Our starting design was a nanobody modelled against a MOSC domain-containing protein from an unclassified Acidocella, with CDR2 lying along a target helix. Every structure and every effect on binding here came from computation rather than measurement.

The target: MTMRSGRQVTIVSVEELTRIAHAMKVAEVKPEWLGANILILGVPDFSSIPWGTRLFFENGATLVNEGGNAPCRFAGREVAAHYPEQNDLDLLFVKSAKNRRGIVASVEQAGSIRPGPVRLKIPDVKNWNGGRLI

The starting nanobody, numbered sequentially like the target: QVQLVESGGGLVQPRGSLRLSCAASGFTVSTSVVSWYRQAPGKEREMVSTILTDGDPVNYSDSVKGRFTISRDNAKNTVYLHMNSLKPEDTAVYYCNAIRADGRPWGQGTQVTVSS

Predicted structure:
Amino acid sequence: MTMRSGRQVTIVSVEELTRIAHAMKVAEVKPEWLGANILILGVPDFSSIPWGTRLFFENGATLVNEGGNAPCRFAGREVAAHYPEQNDLDLLFVKSAKNRRGIVASVEQAGSIRPGPVRLKIPDVKNWNGGRLI
Amino acid sequence: QVQLVESGGGLVQPRGSLRLSCAASGFTVSTSVVSWYRQAPGKEREMVSTILTDGDPVNYSDSVKGRFTISRDNAKNTVYLHMNSLKPEDTAVYYCNAIRADGRPWGQGTQVTVSS
């Protein structure tokens, strides 16, 4: 995936999709059902990382967190369509995905993104957290 | 070769206990999100419990809340499902699944049967 400066991308985490699926009592919620551009693994509470956190990818791309992504019924309807025997999943998605819908990020440094490690730099924090793009 | 192997299933009396094991080979379990699922005959597979990469367990099924506990032993590269107070409705094939950077392997399943 080639990233150009100024592009907005959505990022979701395996951990948070797992929590959404459990809360909805469904087997899984796939990132493509939510239109997510990037799936990350290994960053707990990913939707709550500080505004301005930078994500450094091995092939030069740098993204900047611009805030948590709000869940909406349109994404919920896409999830519900994959489980037609269960009712009201579109509304349940909105409730279950609150503060778990991932982030919206912008491209700060252009580059390629592909499966591999990613480094996070949190503003004004002494410790590093990292994840793995999958 | 990436593999998950479930074990520890069997026939058990109501109110009994079992410990299921999900042994991983070819990858490190602590870098994955590992879930237990179960599927009873004629029913859809349902999520039972998950352990996240930081070791935080997530027990979402109301039917198993307070009875089942998920844990991970990093030295043995194994995730456990500790099942207590078993009921006939817990009868199912139990599967583990790992979400990794390089794929989402499933185990072959282990049968748990709780006599009625």
């Amino acid at each position: 995936m080639t990233m150009r400066s100024g592009r907005q991308v959505t990022i979701v985490s395996v951990e948070e999709l797992t929590r959404i699926a459990h809360a909805m009592k469904v087997a899984e919620v796939k990132p493509e059902w939510l239109g997510a551009n990037i799936l990350i693994l290994g960053v707990p509470d990913f939707s709550s990382i500080p505004w301005g956190t930078r994500l450094f990818f091995e092939n030069g791309a740098t993204l900047v967190n611009e805030g948590g992504n709000a869940p909406c019924r349109f994404a919920g309807r896409e999830v519900a369509a994959h489980y037609p025997e269960q009712n009201d999943l579109d509304l349940l998605f909105v409730k279950s995905a609150k503060n778990r819908r991932g982030i919206v990020a912008s491209v700060e440094q252009a580059g390629s993104i592909r499966p591999g490690p990613v480094r996070l730099k949190i503003p004004d924090v002494k410790n590093w957290n990292g994840g793995r793009l999958i | 070769q990436v593999q998950l192997v479930e074990s520890g299933g069997g026939l058990v009396q109501p109110r009994g206990s079992l410990r299921l094991s999900c042994a991983a080979s070819g990858f490190t379990v602590s870098t994955s999100v590992v879930s237990w699922y179960r599927q009873a005959p004629g029913k859809e597979r349902e999520m039972v419990s998950t352990i996240l990469t930081d070791g935080d367990p997530v027990n979402y099924s109301d039917s198993v809340k307070g009875r089942f506990t998920i844990s991970r032993d990093n030295a043995k590269n194994t995730v456990y499902l500790h099942m207590n107070s078993l009921k006939p409705e817990d009868t199912a094939v139990y599967y583990c699944n790992a979400i990794r950077a390089d794929g989402r392997p499933w185990g072959q399943g282990t049968q748990v049967t709780v006599s009625s």

The target helix presented V14, E15, T18, R19 and H22. From CDR2, T53 hydrogen-bonded to E15, T50 hydrogen-bonded to H22, and D56 formed a salt bridge with R19, while L52 and V58 rested against the helix. The nanobody's V33 and I99 met the target's V14, and its R104 and D62 paired with the target's E28 and K25. Each mutant was built on the current lead, initially this design.

For predicted binding, T31->I/R104->G was very harmful. In CDR1, T31 had only grazed the target's L41; in CDR3, glycine removed the charge that paired with E28. The mutant could not be placed reliably, and neither mutation could be blamed alone.

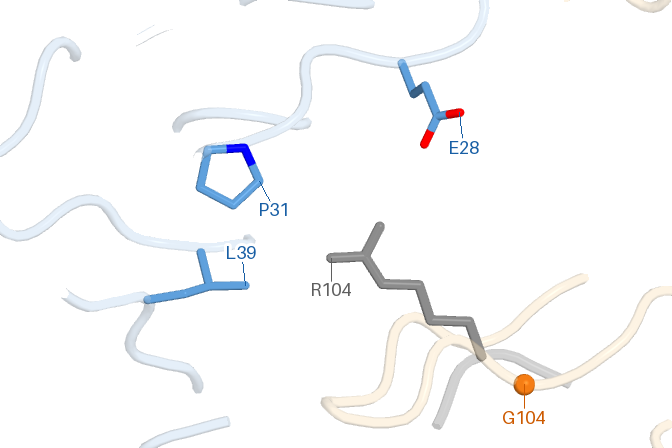
R104->G laid onto the earlier design's pose, with the old side chain gray, the new residue orange, and the target's E28, P31 and L39 blue. In every panel, a dashed line is a polar contact in that particular model; a bond that most other predictions lack is treated as absent in the text.

Let's talk about T53->I/D56->L/V58->T, all in CDR2. It badly hurt predicted binding and left the pose uncertain. Isoleucine could not replace T53's hydrogen bond to the target's E15, leucine offered R19 no charge, and threonine put a hydroxyl where valine had met R19 and H22. Any of these could have mattered.

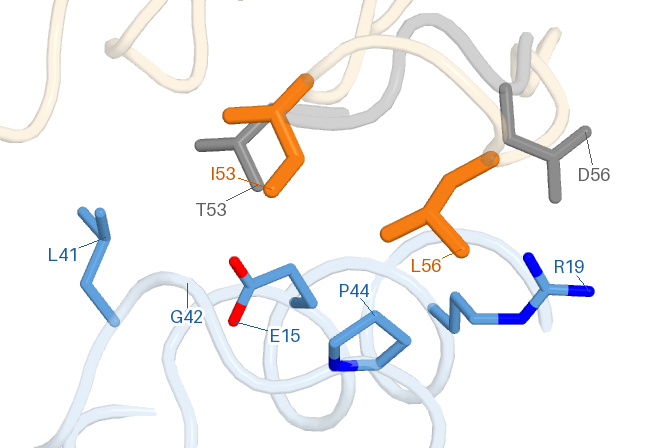
T53->I/D56->L beside the target's E15, R19, L41, G42 and P44.

Versus the current lead, R100->Y/R104->G was predicted to be a much weaker binder, with no dependable pose. R100 had only brushed the target's L41. Two CDR3 charges vanished together, so sharing R104->G with an earlier mutant did not establish it as the cause.

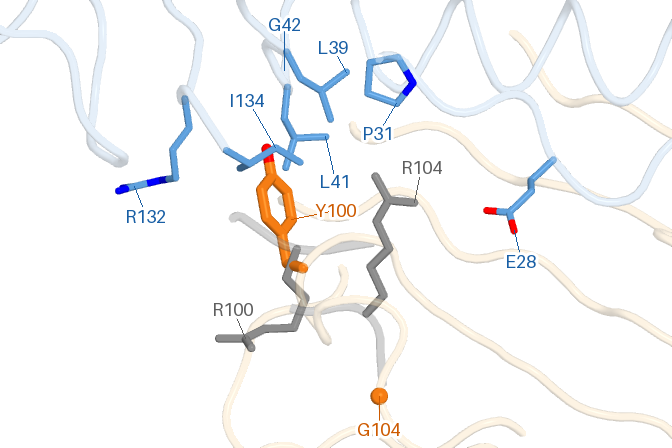
R100->Y/R104->G laid onto the earlier pose, near the target's E28, P31, L39, L41, G42, R132 and I134.

We computed D56->Y/I99->M against the lead, and the outcome was negative for binding. Tyrosine could not form the salt bridge with the target's R19, and flexible methionine replaced a branched side chain against V14. Both were plausible costs, though the new pose was too uncertain to interpret.

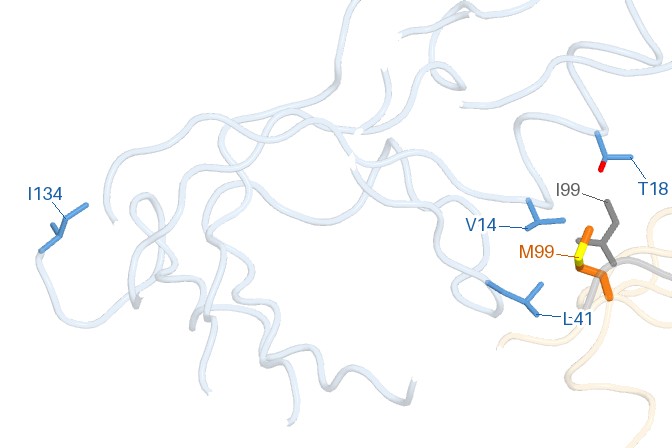
I99->M among the target's V14, T18, L41 and I134.

T50->N/T53->E on the target was a large predicted impairment, without a settled pose. T50 had touched the target's T18 and hydrogen-bonded to H22. At 53, an acid replaced the partner of the target's acidic E15, suggesting repulsion.

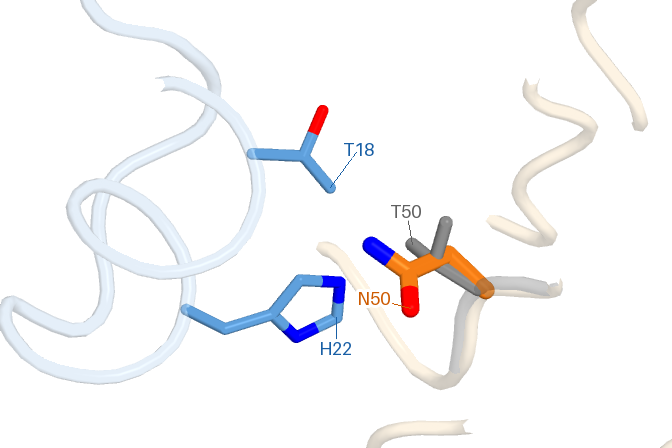
T50->N laid onto the earlier pose, beside the target's T18 and H22.

The flag on D56->E was a possible affinity gain in the model, and this mutant became the lead. Glutamate kept the salt bridge with the target's R19, perhaps helped here by its longer reach. The nanobody's R104 lost its bridge to E28, so that pairing appeared dispensable.

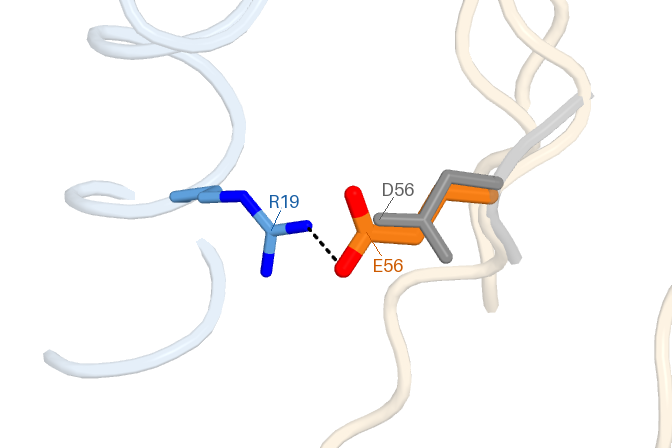
D56->E beside the target's R19.

For modelled binding, D54->M was harmful. Both side chains leaned on the target's P44 from CDR2, but the nanobody's V58 lost contact with R19. A greasier residue beside proline brought no benefit, possibly because aspartate helped shape the loop.

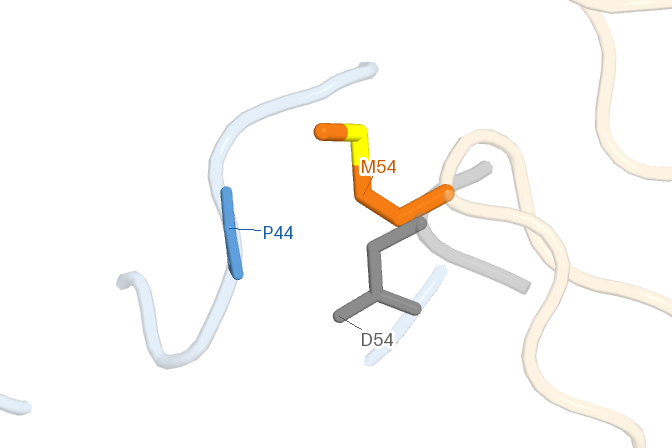
D54->M beside the target's P44.

Now consider V34->T/R100->T. It helped predicted binding, and both mutations were carried forward. Position 34 in CDR1 had no consistent target contact either way, and threonine at 100 skimmed the target's L41 as arginine had. The contacts did not explain the gain.

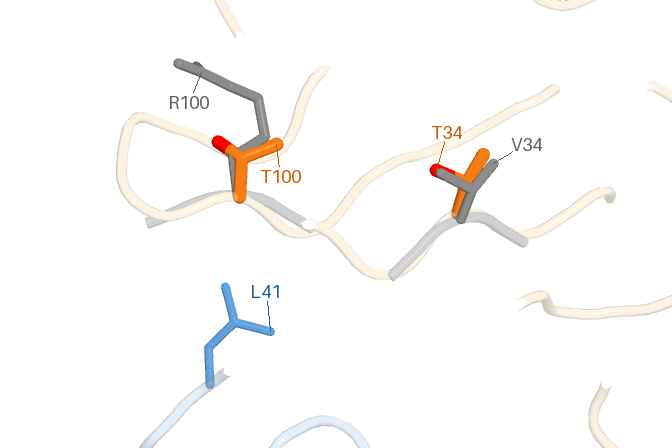
V34->T/R100->T, with the target's L41.

Versus the current lead, T50->H/L52->I/A101->S was expected to bind far more weakly, and it found no reliable placement. A ring replaced the small threonine beside the target's T18 and H22, while L52, which had lain against E15 and T18, changed its branching. Crowding at the helix seemed plausible, although the CDR3 mutation near L41 could also have contributed.

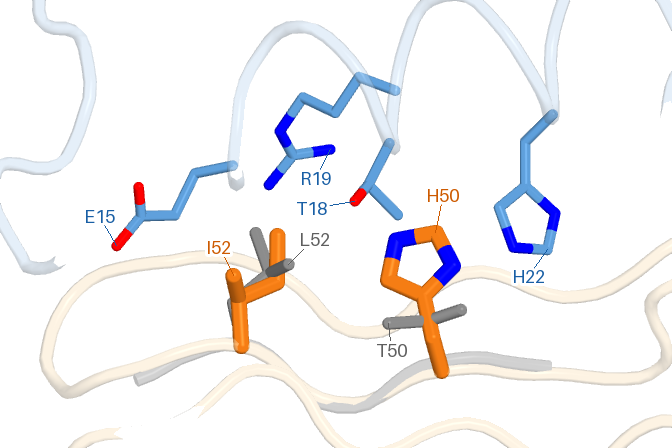
T50->H/L52->I laid onto the earlier pose, with the target's E15, T18, R19 and H22.

Computed against the lead, T31->R/V58->L came out positive for binding and took its place. Position 31 still only grazed the target's L41, but leucine at 58 reached T18 as well as R19 and H22. The nanobody's L52 traded E15 for R19, T53 settled against E15, and framework Y37 lost its hydrogen bond to the backbone of the target's A27. Fuller coverage of the helix was a likely explanation, though the leucine was not tested alone.

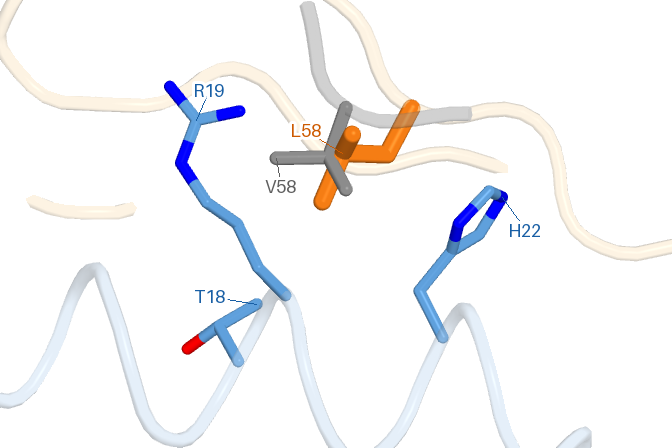
V58->L against the target's T18, R19 and H22.

L58->A/R104->H on the target was a severe predicted impairment. Alanine kept R19 but lost T18 and H22, and histidine gave up R104's faint touch on the target's L39. The nanobody's L52 slipped from T18 and R19 toward E15. New contacts from its V33 and N59 apparently could not make up for the missing leucine, if that was the main cost.

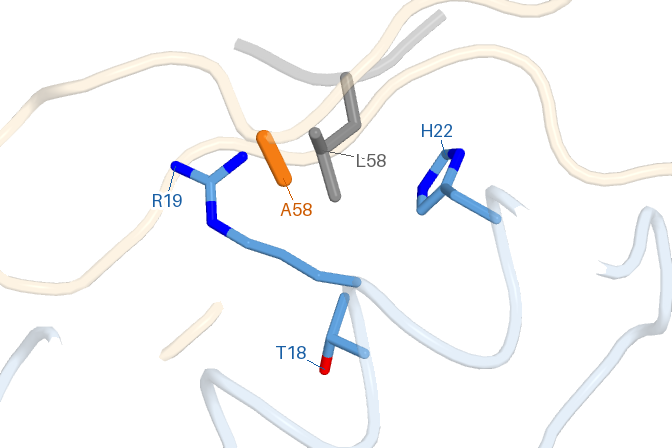
L58->A with the target's T18, R19 and H22.

R31->V/E56->D/D102->G was flagged as a possible gain in predicted affinity and became the lead. Position 31 stayed at the fringe of the target's L41, aspartate kept the bridge to R19, and position 102 in CDR3 made no steady contact before or after. Nothing in these contacts accounted for the improvement.

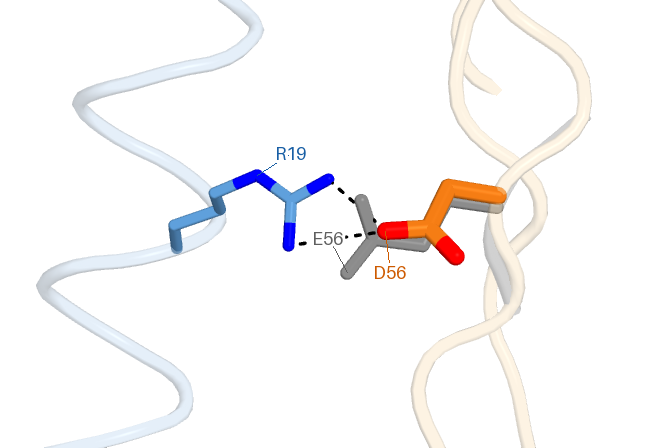
E56->D beside the target's R19.

For predicted binding, D56->E was inconsequential on this lead, so aspartate stayed. Either acid paired with the target's R19. Glutamate's earlier advantage thus depended on its background, and the preceding gain probably came from position 31, position 102 or both.

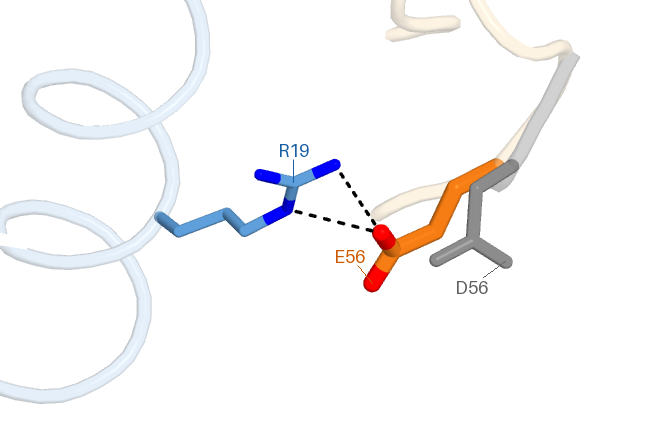
D56->E with the target's R19.

Let's turn to V33->T/L58->M. It hurt modelled binding greatly. Methionine kept leucine's contacts with the target's T18, R19 and H22, whereas threonine at 33 only brushed V14 and L41. A hydroxyl may have suited the nonpolar V14 poorly, though methionine's flexibility could also have carried a cost.

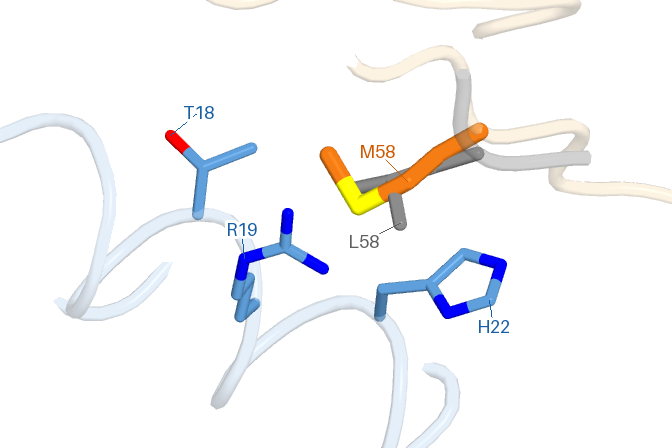
L58->M against the target's T18, R19 and H22.

Versus the current lead, T53->S/R104->P was predicted to be much weaker. Serine preserved both the hydrogen bond and the close contact with the target's E15, while proline lost the light touch on L39. Such small contact changes hardly explained the drop; proline may have strained the CDR3 backbone.

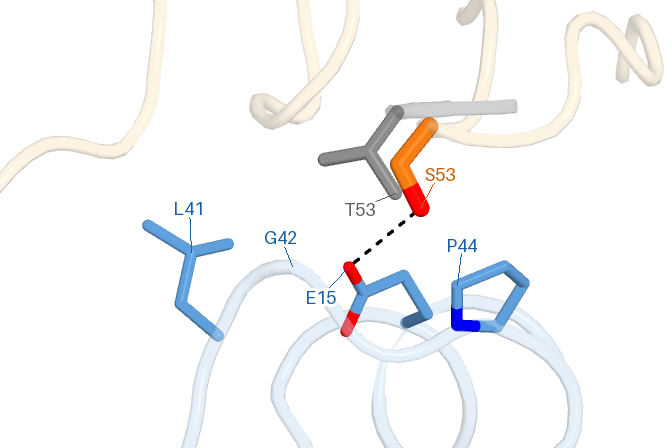
T53->S near the target's E15, L41, G42 and P44.

We computed V33->M/N59->H, and the outcome was strongly negative for binding. Methionine extended beyond the target's V14 to E15 and T18, but histidine lost N59's backbone hydrogen bond with H22, and the nanobody's D54 left P44. The extra bulk may have nudged CDR2 out of place.

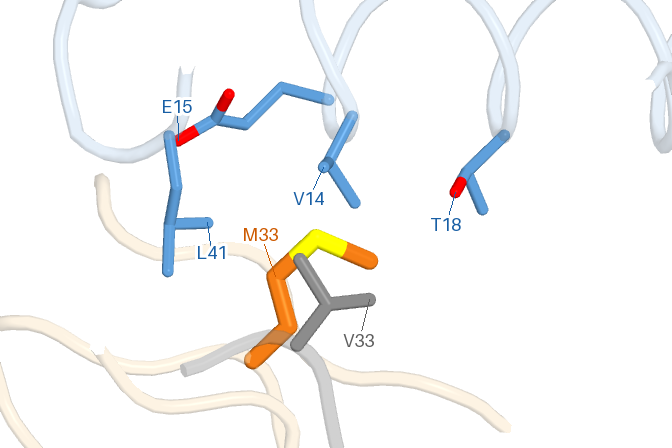
V33->M among the target's V14, E15, T18 and L41.

T53->N/I99->Y/A101->W on the target was a major predicted impairment. Asparagine still hydrogen-bonded to the target's E15, tyrosine reached L39 as well as V14, and tryptophan merely skimmed L41. Other contacts appeared, including R104's bridge to E28, but the nanobody's L58 lost T18 and D54 lost P44. The large CDR3 rings may have shifted the binder at CDR2's expense.

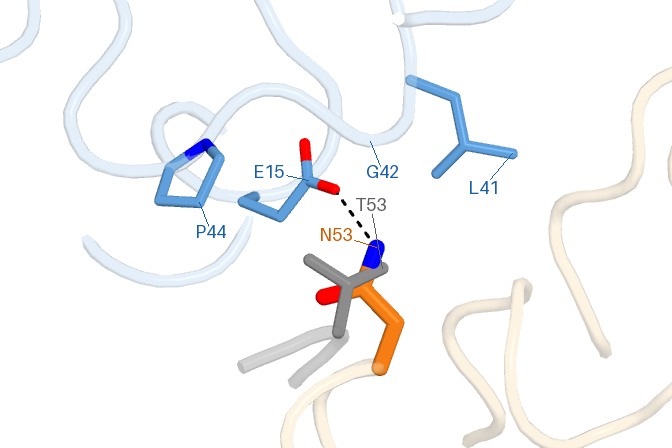
T53->N near the target's E15, L41, G42 and P44.

The flag on D56->T/L58->I was a large loss of predicted affinity. Threonine replaced the salt bridge with a faint touch on the target's R19, and isoleucine kept only H22, losing T18 and R19. Both mutations plausibly loosened the hold on the helix.

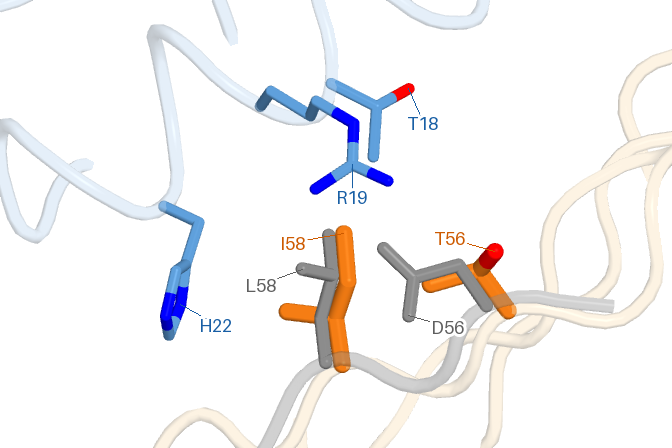
D56->T/L58->I with the target's T18, R19 and H22.

The best design overall was therefore the lead made by R31->V/E56->D/D102->G. Relative to the start, it carried T31->V/V34->T/V58->L/R100->T/D102->G, with far better predicted binding and a confidently modelled interface.

Its sequence: QVQLVESGGGLVQPRGSLRLSCAASGFTVSVSVTSWYRQAPGKEREMVSTILTDGDPLNYSDSVKGRFTISRDNAKNTVYLHMNSLKPEDTAVYYCNAITAGGRPWGQGTQVTVSS

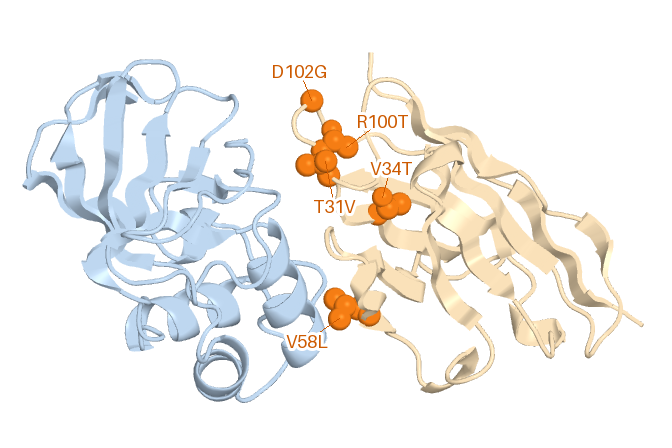
The final complex, with the target pale blue, the binder pale orange, and side chains that differ from the start as orange spheres.

So what did this target want? The predictions favored a binder whose CDR2 fitted closely along the helix from V14 to H22. That meant an acid of either length at 56 for the target's R19, leucines at 52 and 58 over T18 and R19, and threonine at 53 hydrogen-bonding to E15. The binder's L58, N59 and Y60 met H22, its D54 rested on P44, and its compact, nonpolar V33 and I99 covered V14.

The predictions disfavored methionine at 54, and combinations that removed the acid at 56, replaced L58, or put polarity or bulk against V14. Mutants altering T50, T53 or R104 also fared poorly, although those mutations never came alone. Added contacts were no guarantee of a predicted gain: the favored designs kept CDR2 seated on the helix and the salt bridge to R19 intact.